# Minibinder mutations against bacterial lumazine synthase

The target is bacterial 6,7-dimethyl-8-ribityllumazine synthase, an enzyme of riboflavin biosynthesis.

Target sequence: MNRIEANLIAEGLKFAIVSTRWNHFIVDRLVEGAELAFVQHGGRSEDLDHYLAPGSYEVPLIARRLAESGRYDAVVCLGAVIKGDTDHYDFVAGGAANGILNTSLHTGVPVAFGVLTTDTVEQAMNRAGIKAGNKGAEAVLAMVETVNLLRQV

Starting binder, 66 residues: MSALTRRIIEALEAKMYELDEIRKEIFRERRSTSDSDERAELQRLIAAIDEVVFALLRAVEELKKL

The predicted pose of the binder on its target:
């Protein structure tokens, strides 16, 4: 069996980050983690464009426009939905992930759905770089690997 | 929720916003600094601020149960 693996080198890549304004104490830390991971793996901070969406419902539309633009190697969507945020809960259940997947398949541009879905603020903070890693960093690195793998197929 | 409880929550949240603005300044300084010891010190300051912000979020969460 011949194993084909991609590296995590972000040099020369250009990404768009789309984040939500809701839960900004958490989401801002996801964005920071994404940028730090991108730069730590050879990317340039000026090759990340950050788009701040008014709310979670606008994210799939913005991500699709960015993926179709031809300007980015990948799009990374970042957000946080905490139980009790009824509108944000419906966003996750309402198929935003399916819209993002369809965008990836249609455009050939990877789109990450890096939205925290937790029961409490504490759980979300722990996954935003405090105790249990950073979901934003994980999403960016997954996209770096995916882009580099796609270039070998 | 009582008006007093709401007022306490608002005070804690205001402090969290103030700390987050300072944290953003430290994060920018860390990115522009090439000295490894200085970068590590700035990272420790960010971590310390995050521990305080986490404690404040926890306090707000407990107050909302009242």
């Amino acid at each position: 069996m011949n194993r084909i693996e991609a590296n995590l080198i972000a040099e020369g890549l250009k990404f768009a980050i789309v984040s939500t304004r809701w839960n900004h104490f958490i989401v801002d830390r996801l964005v920071e983690g994404a940028e730090l991971a991108f730069v730590q793996h050879g990317g340039r901070s000026e090759d990340l464009d950050h788009y701040l969406a008014p709310g979670s419902y606008e994210v799939p539309l913005i991500a699709r426009r960015l993926a179709e633009s031809g300007r980015y190697d990948a799009v990374v969507c970042l957000g946080a939905v905490i139980k009790g945020d009824t509108d944000h809960y419906d966003f996750v259940a309402g198929g935003a992930a399916n819209g993002i997947l369809n965008t990836s398949l249609h455009t050939g541009v990877p789109v990450a759905f890096g939205v925290l879905t937790t029961d409490t603020v504490e759980q979300a903070m722990n996954r935003a770089g405090i105790k249990a890693g950073n979901k934003g960093a994980e999403a960016v690195l997954a996209m770096v690997e995916t882009v580099n793998l796609l270039r070998q197929v | 929720m009582s008006a007093l409880t709401r007022r306490i929550i608002e005070a804690l949240e205001a402090k969290m916003y103030e700390l987050d603005e300072i944290r953003k300044e430290i994060f920018r300084e860390r990115r522009s600094t090439s000295d490894s010891d200085e970068r590590a010190e700035l990272q420790r300051l960010i971590a310390a601020i995050d521990e305080v912000v986490f404690a404040l979020l926890r306090a707000v969460e407990e107050l909302k149960k009242l």

The site is mostly helical. On the target, helix 1 of the binder meets H24, F25, D28, R29, E32 and E35, while helix 2 reaches R29, V121, E122, M125 and the loop residue I130. All structures and binding outcomes described here are computed, not measured. Every mutation is in the binder, and each variant is built on and compared with the running best, initially the starting design.

## K24→W, R31→Q and L57→D

These mutations give a predicted loss, and the variant cannot be placed reliably on the target. Beforehand, binder K24 grazes target D28, R31 forms a salt bridge with target E35, and L57 rests against target V121 and M125. Removing the charge pair or putting a carboxylate on that nonpolar patch could each be costly.

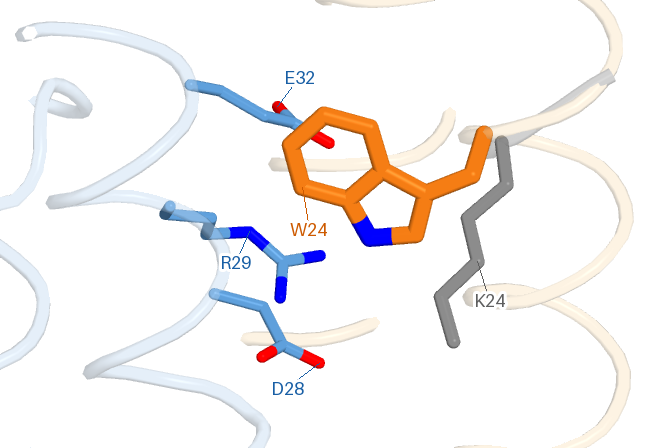
K24→W laid onto the earlier pose near target D28, R29 and E32, with the old side chain gray, the new one orange and target residues blue. Each close-up shows one of several predicted models, with close polar atoms joined by dashes; the description keeps to bonds found in a majority of the models.

## M16→V, D20→V and R23→W

A loss is predicted, with no dependable binding position. In the running best, these helix 1 residues cover target F25 (M16 and D20) and form salt bridges with target R29 (D20) and E32 (R23). Valine and tryptophan cannot supply those charges, which may explain the result.

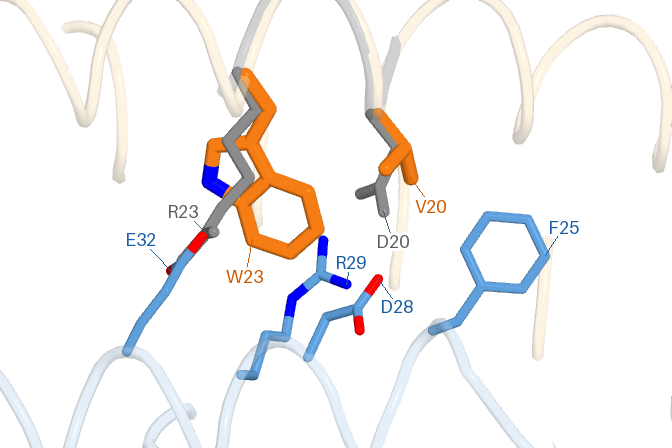
R23→W and D20→V laid onto the earlier pose near target F25, D28, R29 and E32.

## F27→Y, D50→W and F54→M

Predicted binding is essentially unchanged, so the running best stays. The binder shifts, and Y27 gives up phenylalanine's contact with target E32. W50 trades a salt bridge with target R29 for packing against R29, M125 and I130, while M54 keeps target E122 and M125 but leaves I130. New packing may offset what is lost.

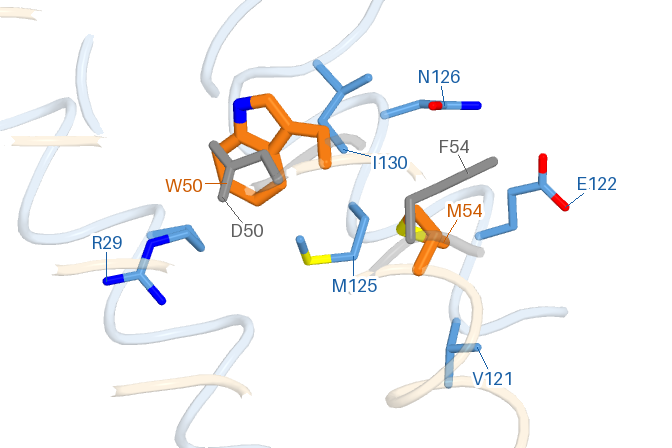
F54→M and D50→W with target R29, E122, M125 and I130.

## F54→L

This single mutation brings a large predicted gain and becomes the running best. Leucine on helix 2 retains the contacts with target E122 and M125, though this model lacks the one with I130. Nearby, binder L57 now reaches target F25. A smaller aliphatic side chain probably lets the helix settle more closely against the nonpolar patch.

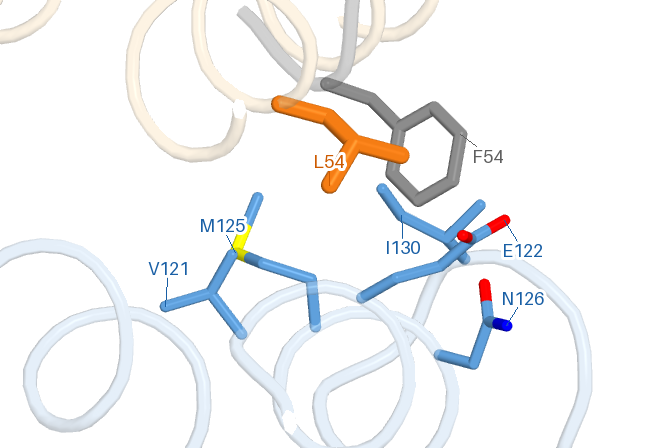
F54→L with target V121, E122, M125 and I130.

## M16→I and R58→N

The pair produces a predicted loss. I16 still touches target F25, but the short, neutral N58 only brushes target E122, where arginine made a salt bridge. Binder Y17 also loses its hydrogen bond to target H24. A new bridge from binder K24 to target D28 apparently does not compensate.

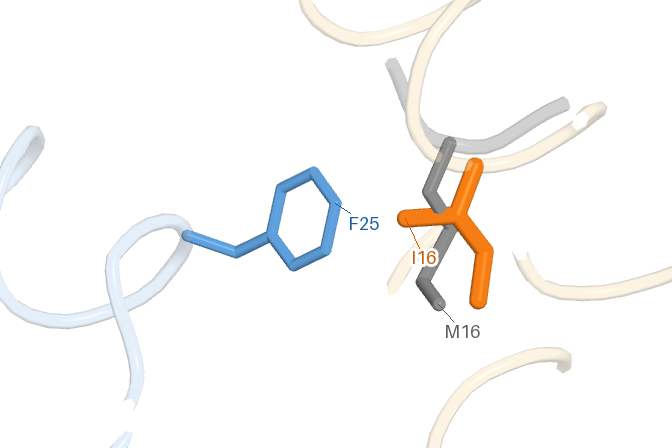
M16→I beside target F25.

## D20→R and R31→A

Here the predicted loss is large, and the binder's placement becomes uncertain. Binder D20 had paired with target R29, so arginine would bring two positive charges together. That seems the likelier cause, since binder R31 has only a marginal contact with target E35 in the running best.

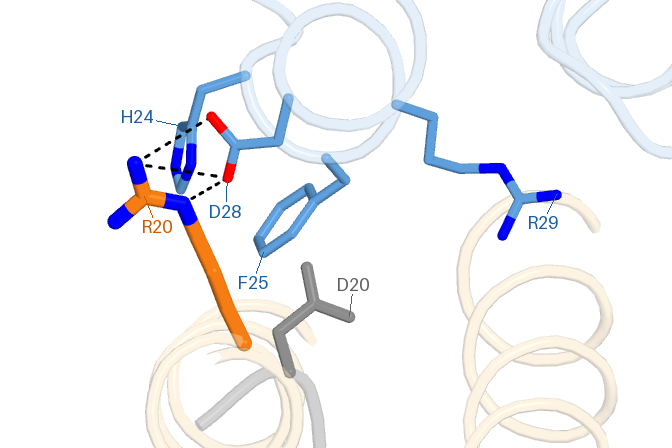
D20→R with target H24, F25, D28 and R29.

## E13→M and L57→S

The result is a large predicted loss, without a reliable model of the complex. Binder E13 only skims target F25, whereas L57 spans target F25, V121 and M125. Small, polar serine would probably leave that hydrophobic surface poorly covered.

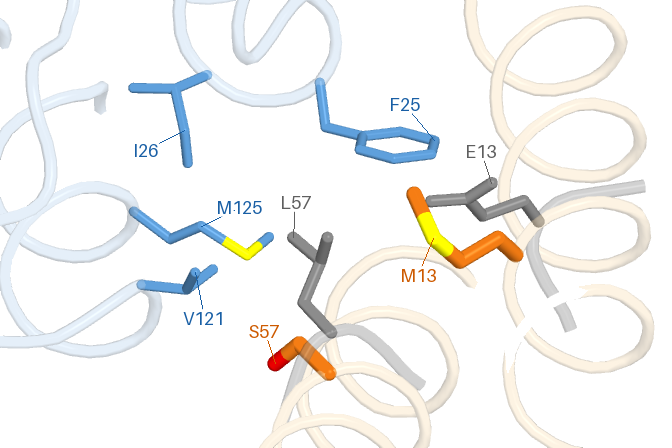
L57→S and E13→M with target F25, I26, V121 and M125.

## D20→G and D50→N

A large predicted loss follows, and no binding position is well supported. The two aspartates, one on each binder helix, both form salt bridges with target R29. The mutations remove both charges, plausibly releasing an anchor, and glycine may also weaken helix 1.

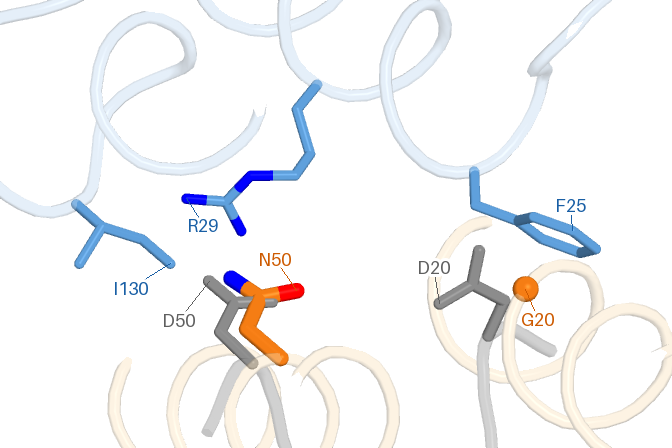
D50→N and D20→G with target F25, R29 and I130.

## D20→S and L54→F

This variant shows a predicted loss. S20 stays against target F25 but has no salt bridge to R29. The restored F54 touches target M125 without leucine's contact to E122, and binder Y17 loses its hydrogen bond to target H24. Because leucine outperformed phenylalanine in isolation, the reversal could account for the loss without any harm from serine.

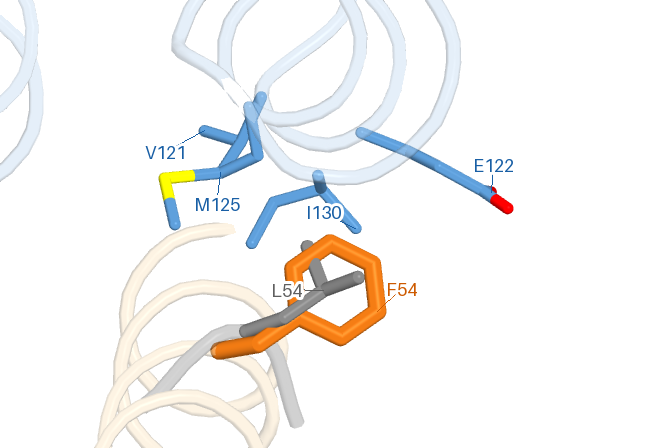
L54→F with target V121, E122, M125 and I130.

## R23→I and L57→F

The mutations cause a large predicted loss and leave the docking unresolved. Binder R23 had lain along target R29 and paired with E32, a bridge isoleucine cannot make. Phenylalanine keeps position 57 hydrophobic, but its ring may fit poorly among target F25, V121 and M125. Either could be responsible.

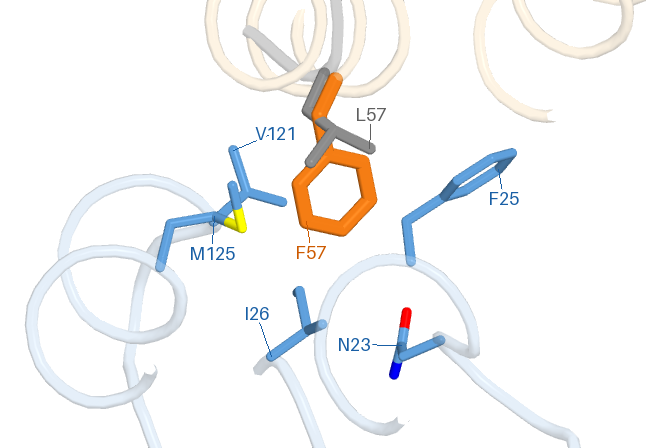
L57→F laid onto the earlier pose near target F25, V121 and M125.

## D20→E and R58→K

These charge-preserving mutations yield a predicted gain, and both are carried forward. E20 keeps the contact with target F25 and the bridge to R29, while in this model avoiding aspartate's close approach to the negative target D28. K58 keeps the bridge to target E122 and also lies against that residue. A better fit of the same charge pairs is a plausible explanation.

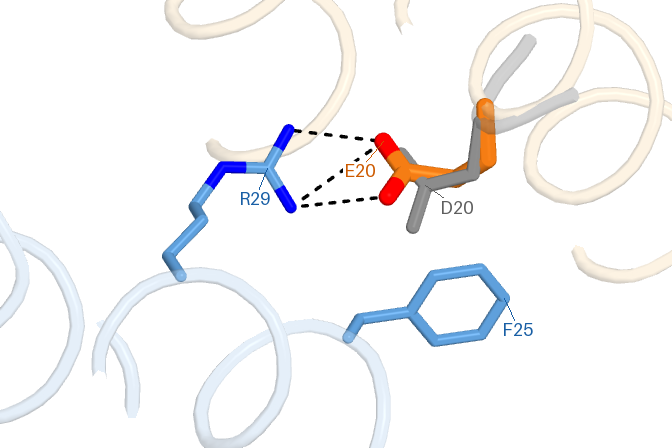
D20→E with target F25 and R29.

## M16→A, Y17→E and Q43→E

A predicted gain makes this variant the running best. A16 still touches target F25. E17 preserves tyrosine's hydrogen bond to target H24 and its contact with F25, although it no longer packs against H24. Position 43 makes no lasting target contact before or after.

Elsewhere, binder K24 now lies against target D28 and forms a salt bridge with it, and binder V53 reaches target F25. Less bulk at 16 and 17 may allow closer seating, but the individual contributions are unknown.

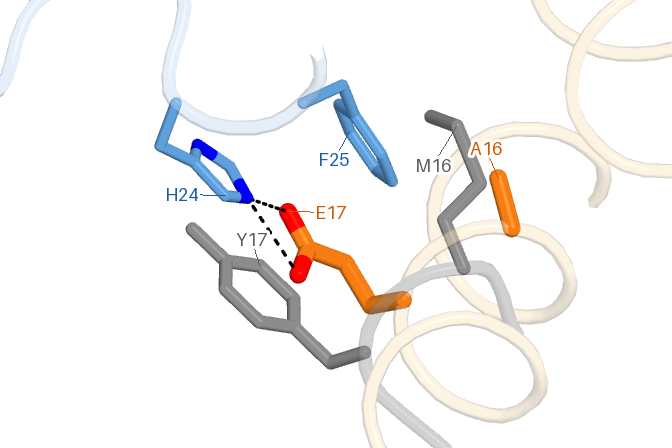
Y17→E and M16→A with target H24 and F25.

## E17→Y and K24→R

The outcome is a predicted loss. Y17 rests against target H24 and F25 but lacks glutamate's hydrogen bond to H24. R24 retains the salt bridge with target D28 without lysine's packing. Each gives up an interaction that may matter.

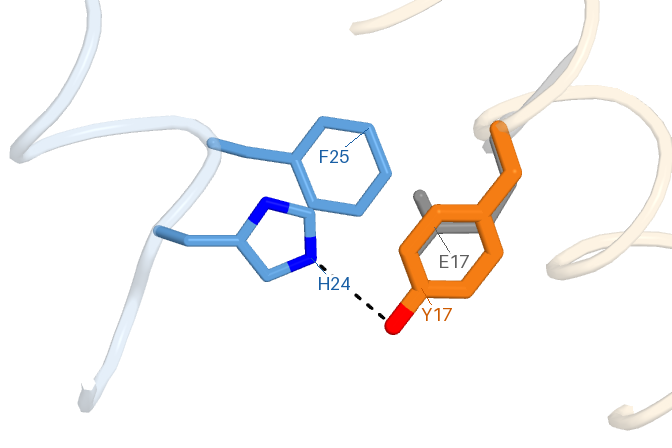
E17→Y with target H24 and F25.

## A16→L and D50→K

This pair incurs a large predicted loss, with no trustworthy placement of the binder. Leucine adds bulk where A16 meets target F25. Lysine reverses the charge of D50, which had paired with target R29 and touched I130. Repulsion from R29, and possibly the nearby target K131, is a reasonable suspect.

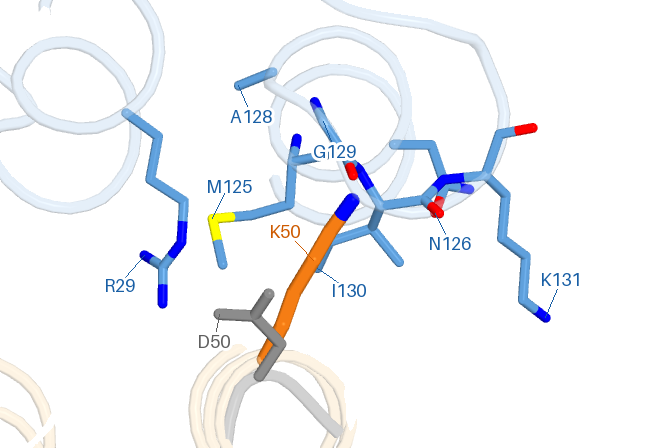
D50→K laid onto the earlier pose near target R29, I130 and K131.

## R28→G

No meaningful change is predicted, and the mutation is not kept. Neither arginine nor glycine at this helix 1 position holds a consistent target contact, which probably explains the tolerance. Binder K24 loses its packing against target D28 at no evident cost.

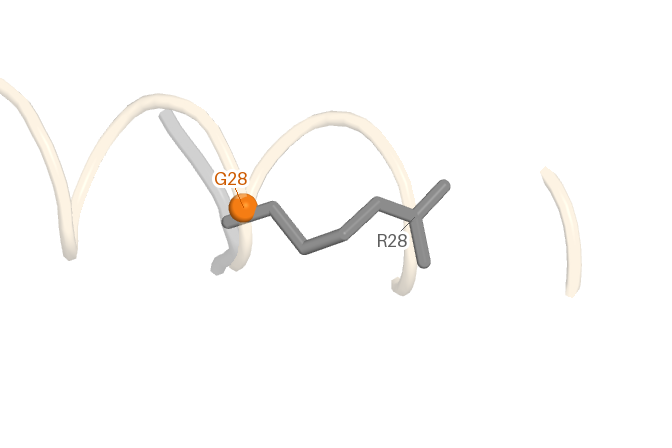
R28→G, with no target residue close enough to be drawn.

## L54→Y and K58→H

Together these give a large predicted loss. Y54 adds a hydrogen bond to target E122 and keeps packing against E122 and M125, but misses I130, which L54 reaches in the running best. H58 loses lysine's salt bridge and packing with target E122. Binder L57 also leaves target M125, and K24 stops packing against target D28. The new hydrogen bond seems a poor trade for the charge pair and the fit of helix 2.

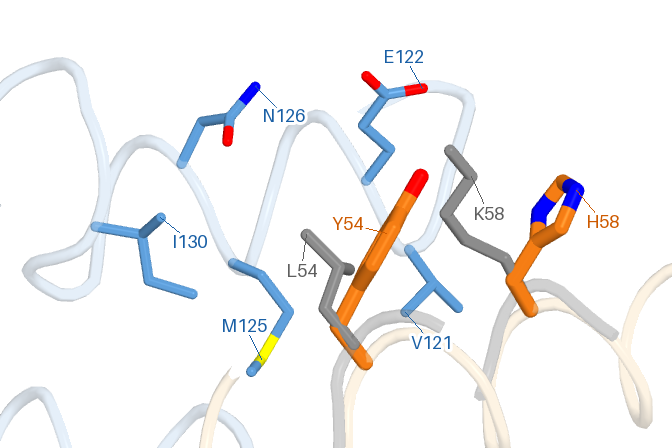
L54→Y and K58→H with target V121, E122, M125 and I130.

## R31→K and A55→G

The pair delivers a predicted gain, and both mutations are kept. K31 preserves the salt bridge with target E35 but drops the packing that arginine has there in the running best. Position 55 stays clear of the target, while binder R30 gains a contact with target L36. The contacts do not clearly explain the gain.

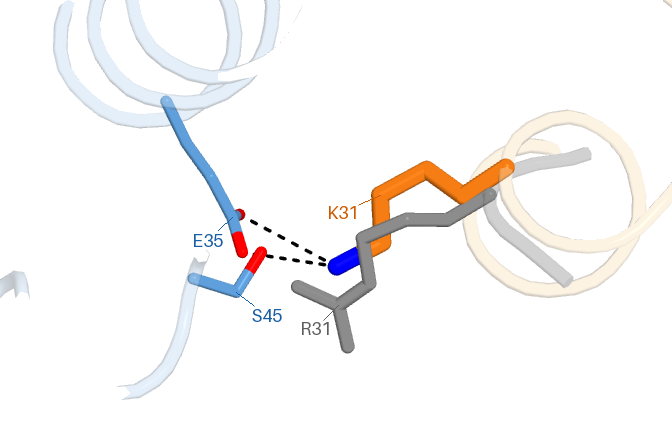
R31→K with target E35 and S45.

## The resulting design

The last variant is the best overall, with a confidently modelled interface and a large predicted gain over the start. It carries M16→A, Y17→E, D20→E, R31→K, Q43→E, F54→L, A55→G and R58→K.

Final sequence: MSALTRRIIEALEAKAEELEEIRKEIFRERKSTSDSDERAELERLIAAIDEVVLGLLKAVEELKKL

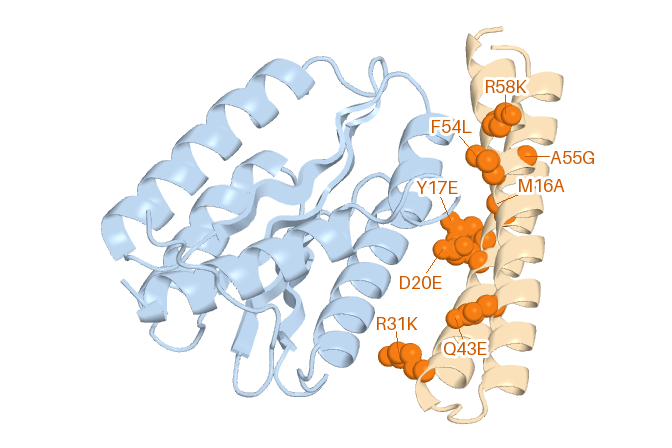
The final complex, with the target pale blue, the binder pale orange and side chains that differ from the start as orange spheres.

## What the target wants from a binder

The predictions favor compact nonpolar side chains over target F25, V121 and M125, supplied by binder A16, V53, L54 and L57. Leucine in place of phenylalanine at 54 is the only gain traced to a single mutation, so the other preferences are less certain.

Around that patch, the models favor complementary charges. Acidic binder residues at 20 and 50 flank target R29, while basic ones at 23, 24, 31 and 58 meet target E32, D28, E35 and E122, respectively. Binder E17 hydrogen-bonds to target H24, and E61 to the backbone of target V121.

The predictions argue against positive charge at binder 20 or 50, aromatic rings at 54, polar or bulkier replacements for L57, and loss of the basic side chain at 23 or 58. Tryptophan at 50 is tolerated in one shifted pose, so packing may sometimes stand in for that salt bridge.